# Mutations in a nanobody designed against sulfide dehydrogenase

The target was a sulfide dehydrogenase from Gammaproteobacteria, possibly a single domain of that protein.

Target sequence: MRMIFTLAACAGLMSGPILADELFNQGKDVFQQLAQPSCSICHTLNDAGSSGEIGPKLDDLKPTAEQVANAVTGGVGIMPAFEETLSAEQIKAVAHYVSTASRQ

Starting nanobody (VHH): QLQLVESGGGLVQAGGSLRLSCTASGSAIMMGWFRQGPGKEREFVAVIWLSNGNTYYVDSVKGRFTISRDNAKNTLYLQMNSLKSEDTAVYYCAAVSPENPHAFYWGKGTRVTVSS

A model of the two together, with the target as the first chain:
């Protein structure tokens, strides 16, 4: 009596630290897509692939998350305020992203 | 597709004035001027936010250049006074649309030559 077992190998789902990176990924999305205009129009940040020349190069400035959140919330000079168009969670996310990515 | 058509470039003597125009085919949230001098990379010159009229200029043109807009004609202007040989460049109109706020749309450019 020969039993042939065909075991379908389940392709291993990647169980990674995707949740650990979620705030960073949310912040990158805000930077590139959700801010209007996108932050990339005015700012250079190498991780985002942006080369904007109007505002400071964020890779050189290396702002803290608090500095980013304050500037995004209330604006600075020509930089507009985003508090009317971004949620507090979105501002927190982009602040985390910029402070982290500028130090890579 | 937002289209931008520049005009008003030409030959002018140092110390002279020139006004550039840029007509846009649609809505913008921000418009500006960039320039590329011979053998140089393109550089920012001036920008205006259309919602509030706020302007910003590169330091080398402050007090000499004025950016403005005629909303009825959907036209951006750059008034260039006290021109210097260093201002010789192709000037590009640029705009950010509300429909695609991730990138500039660019005109083809208009040439400005400042002779000494």

The site on the target comprised Q32, Q33 and I41 in helices, and Q36, P37, S38, E53, I54, I78 and P80 in loops. Residues were numbered sequentially along each chain, without an antibody numbering scheme. All structures were computed, and changes in binding came from a prediction model's assessment of each interface, not from measurement. Each round mutated the parent sequence, meaning the best design up to that point, and was judged against it.

## Round 1: P101A+A103E

With P101A+A103E, the nanobody was expected to be a stronger binder, and this variant became the parent sequence. Both positions lay in its CDR3 loop. A101 kept proline's backbone hydrogen bond with target S38 but rested against target P37 instead of Q36, while residue 103 only grazed target I41 before and after. Releasing the rigid proline may have helped the loop settle, although neither mutation was tested alone.

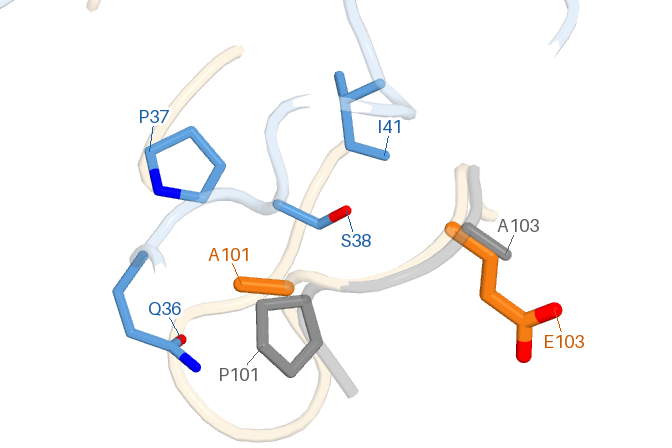
P101A+A103E beside target Q36, P37, S38 and I41, with old side chains in gray, new ones in orange and target residues in blue. These views use one predicted model apiece and draw its polar contacts as dashes; the discussion ignores those that don't recur across predictions.

## Round 2: A101Q

A101Q was expected to give a stronger binder and was carried forward. Glutamine lay against both Q36 and P37 of the target and preserved the backbone bond with S38. Elsewhere, binder F104 gained contact with target I54, and binder I29 left target P37. The longer, polar side chain probably covered this partly polar target loop better than alanine.

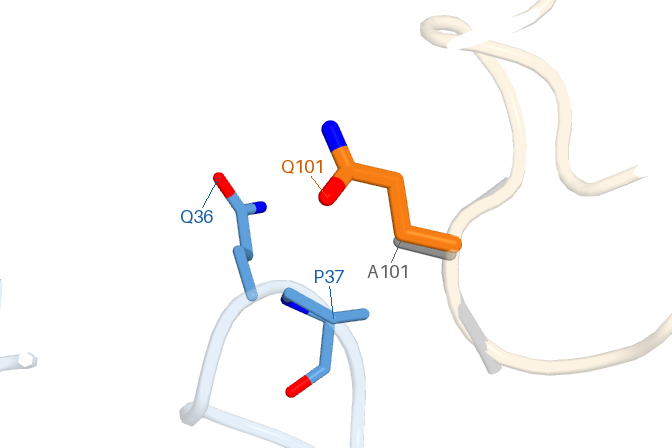
A101Q with target Q36 and P37.

## Round 3: W49V

The W49V variant was expected to be a much weaker binder. At the start of CDR2, tryptophan had spanned target P37, I78 and P80 and formed a hydrogen bond to the I78 backbone. Valine retained only the packing against I78, and binder M30 also lost contact with target I54. A small aliphatic group apparently could not replace the broad indole ring.

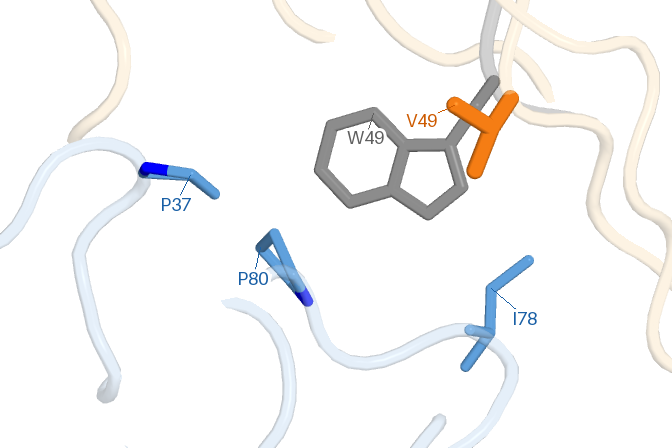
W49V with target P37, I78 and P80.

## Round 4: W49Y+E103K

A much weaker binder was also expected from W49Y+E103K. The variant could not be placed reliably on the target, so its contacts were unknown. Tyrosine may have failed to reproduce tryptophan's fit against target P37, I78 and P80, but the charge reversal at binder position 103 could also have contributed.

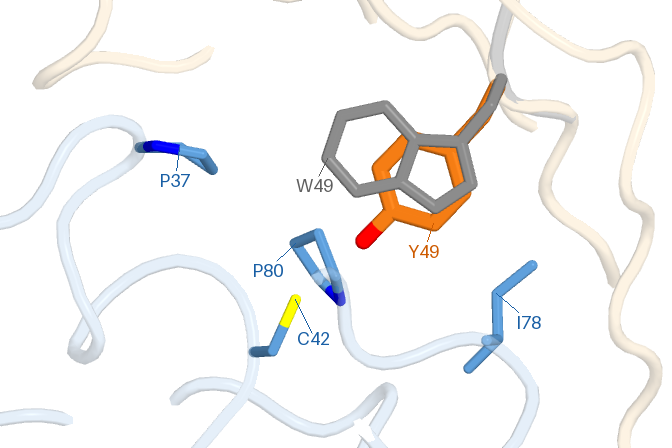
W49Y overlaid on the parent's pose, with target P37, C42, I78 and P80.

## Round 5: N54I+F104H

N54I+F104H was expected to make the nanobody a far weaker binder. No dependable binding arrangement emerged. In the parent, binder N54 in CDR2 had only brushed target I78, whereas F104 in CDR3 had sat against target I41 and I54. Placing a more polar ring beside these isoleucines was a plausible cost, though this round did not separate the mutations.

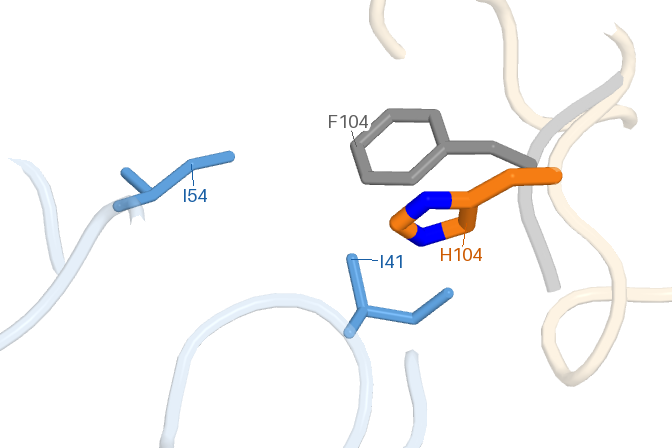
F104H superimposed on the parent's pose, with target I41 and I54.

## Round 6: N54Y+Y56V

The design carrying N54Y+Y56V was expected to be a much weaker binder. Binder Y54 made fuller contact with target I78 than asparagine had. However, binder Y56 had bridged target I54 and I78, and valine reached only I78. Binder H102 also stopped packing against target Q33. Losing the aromatic bridge may have outweighed any benefit from the new tyrosine.

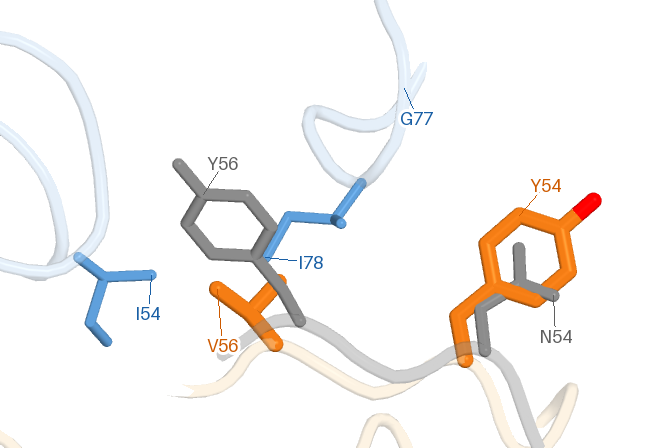
N54Y+Y56V with target I54, G77 and I78.

## Round 7: Q101T

Q101T was expected to yield a far weaker binder. Threonine maintained contact with target P37 and the backbone bond with S38, but no longer reached Q36. The backbone bond was therefore not sufficient, and a short side chain that branches beside the main chain seemed poorly suited here.

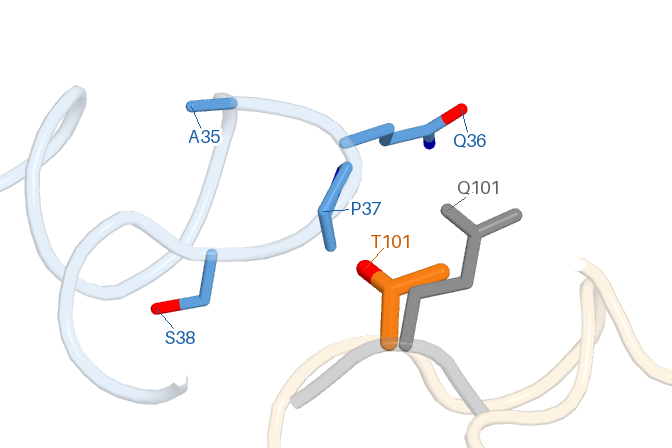
Q101T with target A35, Q36, P37 and S38.

## Round 8: W49V+E103Y

For W49V+E103Y, the expectation was a much weaker binder. The modelled complex was too uncertain for contacts to be assigned. W49V alone had already carried a large predicted cost, and tyrosine at binder position 103, on the fringe of the interface, did not rescue it.

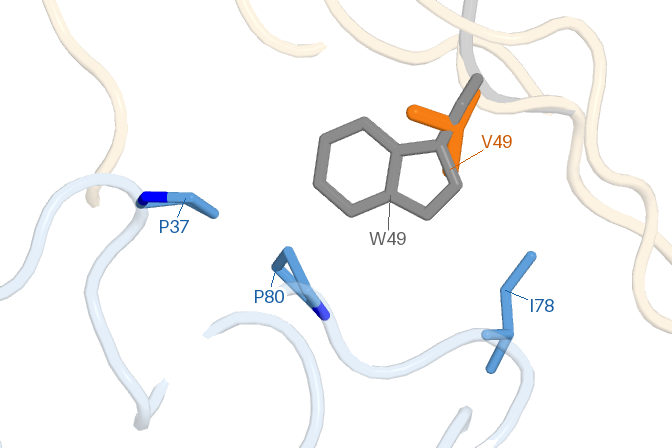
W49V laid over the parent's pose, with target P37, I78 and P80.

## Round 9: N54H

The N54H variant was expected to bind about as well as the parent sequence, which was retained. Histidine, like asparagine, made only glancing contact with target I78. This position appeared peripheral enough to accept one polar side chain in place of another.

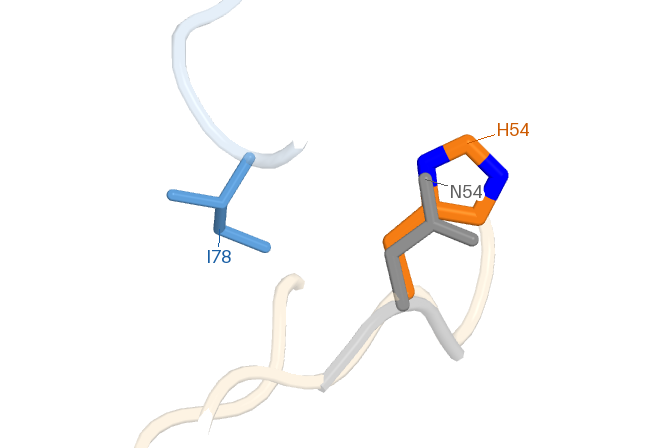
N54H with target I78.

## Round 10: Y56F

Y56F left the expected binding essentially unchanged and was not adopted. Phenylalanine bridged target I54 and I78 as tyrosine had, although binder F44 lost its packing against target E53. The result suggested that the ring mattered on this hydrophobic surface and that the hydroxyl was dispensable.

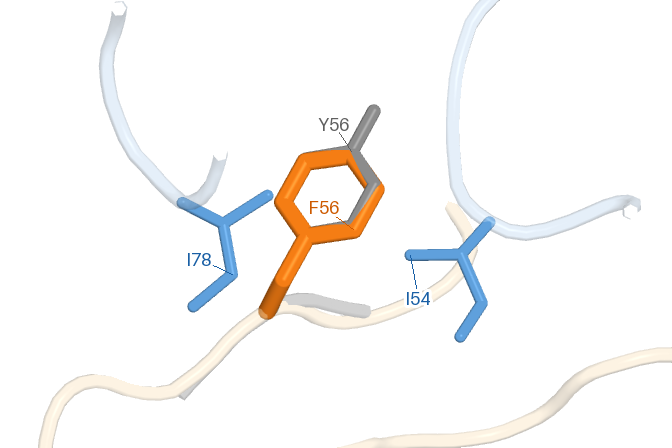
Y56F with target I54 and I78.

## Round 11: W49F

With W49F, the design was expected to be a much weaker binder. Phenylalanine still met target I78 and P80 but lost P37 and the hydrogen bond to the I78 backbone. Binder I29 picked up target P37, and binder M30 shifted from target I54 to I41, without making up the difference. Aromatic character alone seemed insufficient, pointing to the indole's size, its NH donor or both.

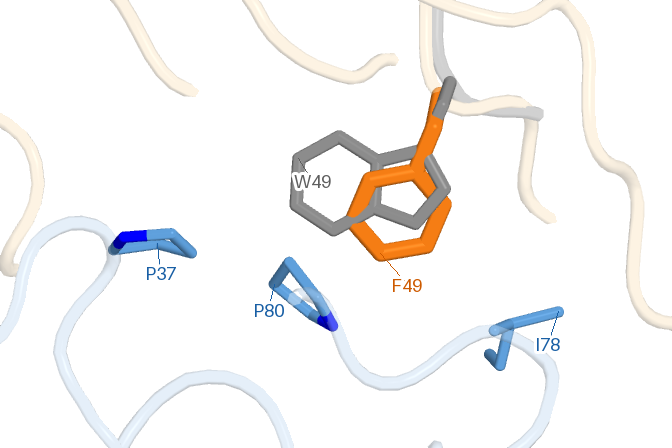
W49F with target P37, I78 and P80.

## Round 12: Q101I

A far weaker binder was expected from Q101I. Glutamine had lain along target Q36 and P37, but the variant had no trustworthy placement to compare with it. Isoleucine shares threonine's branching next to the backbone, which may have crowded the pairing of CDR3 with target S38.

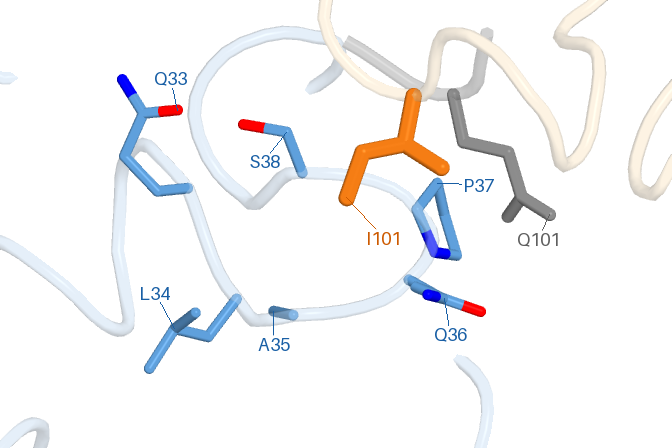
Q101I with the target stretch from Q33 to S38.

## Round 13: Q101L

The Q101L variant was likewise expected to be a far weaker binder. Its position on the target was unresolved, so contacts could not explain the result. Leucine branches one carbon farther out than isoleucine, which suggested that glutamine's reach or polar amide mattered near target Q36, beyond simply leaving room at the backbone.

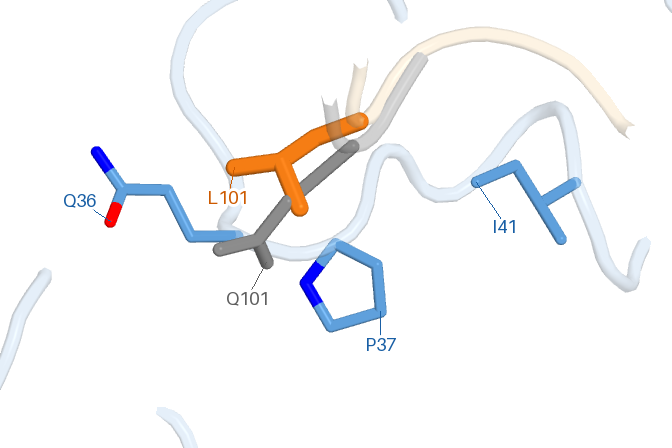
Q101L with target Q36, P37 and I41.

## Round 14: M30L

M30L was expected to produce a stronger binder and entered the parent sequence. At the end of CDR1, methionine had rested against target I54, whereas leucine only skimmed target I41 and I54. These lighter contacts did not account for the gain. One possibility was that the less flexible leucine fitted better among neighbouring binder side chains.

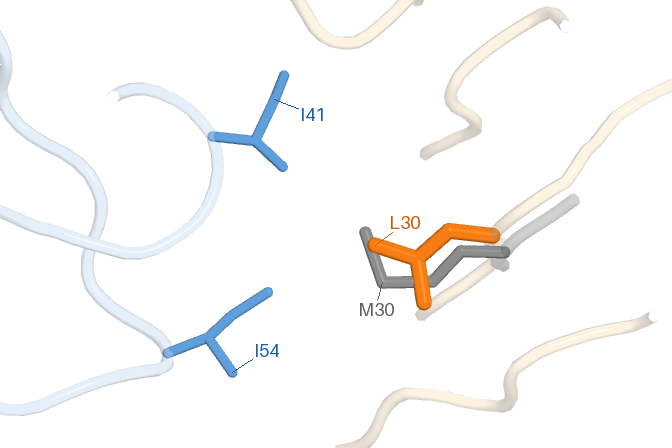
M30L with target I41 and I54.

## Round 15: L30V+Y56K

The combination L30V+Y56K was expected to be a much weaker binder. V30 made no consistent contact with the target. K56 still lay against target I54 and I78 and added a hydrogen bond to the I54 backbone, while binder I29 gained target P37. A charged, flexible lysine may have suited the isoleucines less well than a ring, but the shorter valine could also have been responsible.

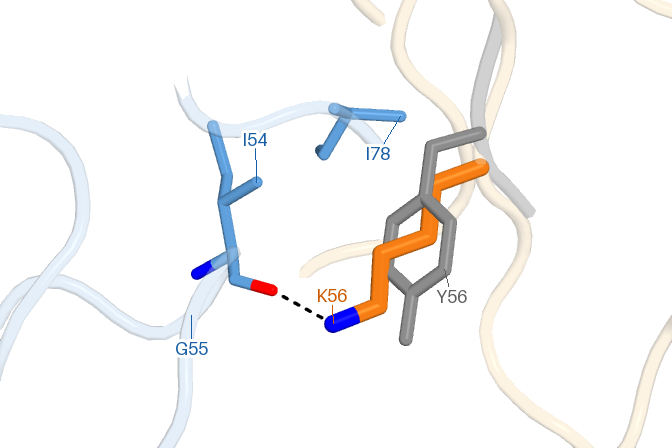
Y56K with target I54, G55 and I78.

## Round 16: L30W+H102D

L30W+H102D was expected to give a far weaker binder. No reliable complex was obtained. In the parent, binder H102 had formed a hydrogen bond to the backbone of target Q32 and leaned on Q33. A charged aspartate cannot donate a hydrogen bond, and tryptophan may have been too bulky at position 30, so either mutation could have disrupted the fit.

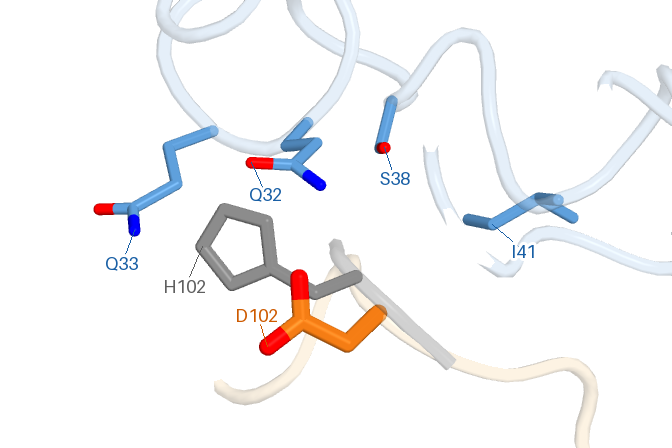
H102D with target Q32, Q33, S38 and I41.

## Round 17: F104H

On its own, F104H was expected to make a much weaker binder. Histidine exchanged phenylalanine's packing against target I41 and I54 for a hydrogen bond to the I41 backbone and contact with G52. The wider interface shifted too: binder R42 formed a salt bridge with target E53, and binder Q101 and H102 gained packing against target I41 and Q32, respectively. Meanwhile, binder F44 lost its hydrogen bond and packing with target E53, and binder W49 lost target P80. The added polar interactions apparently did not compensate for the disturbed hydrophobic fit.

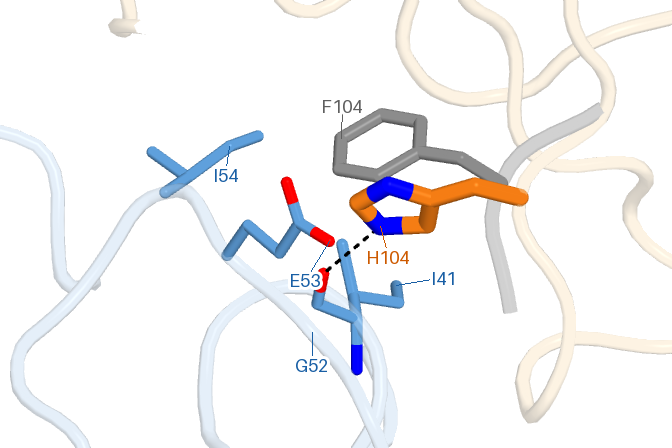
F104H with target I41, G52, E53 and I54, the old binder overlaid on the new pose.

## The final design

The best design overall came from round 14 and differed from the start by M30L+P101Q+A103E. It was expected to be a much stronger binder than the starting nanobody, and its interface was predicted with confidence.

Final sequence: QLQLVESGGGLVQAGGSLRLSCTASGSAILMGWFRQGPGKEREFVAVIWLSNGNTYYVDSVKGRFTISRDNAKNTLYLQMNSLKSEDTAVYYCAAVSPENQHEFYWGKGTRVTVSS

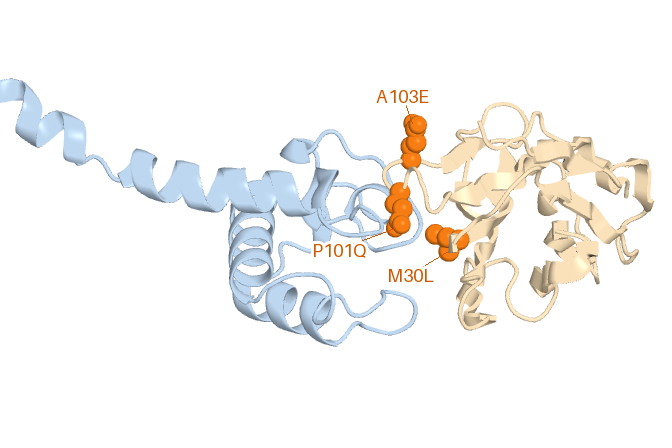
The whole final complex, with the target in pale blue, the binder in pale orange and the side chains of M30L+P101Q+A103E as orange spheres.

## What this target wants from a binder

The predictions favored large aromatic side chains over the target's isoleucines and prolines. Binder position 49 called for tryptophan, which covered target P37, I78 and P80 and bonded to the I78 backbone. Position 104 did better with phenylalanine against target I41 and I54, and position 56 accepted tyrosine or phenylalanine across target I54 and I78. Binder F34, F44 and V47 surrounded target I54, and binder V96 met target I41, but these were never varied.

Along the more polar stretch, the predictions favored binder Q101 beside target Q36 and P37, with its backbone paired to S38. Binder H102 engaged target Q32 and Q33, although its contribution was never isolated. Leucine was preferred to methionine at binder position 30, position 54 tolerated histidine, and E103 was retained without evidence of a separate benefit.

The predictions argued against smaller residues at binder position 49, threonine, isoleucine or leucine at 101, and histidine at 104. Valine or lysine at 56, valine or tryptophan at 30, and aspartate at 102 also fared poorly, though they were tested only in pairs. Overall, keeping the aromatic packing intact served predicted binding better than trading it for new hydrogen bonds or a salt bridge.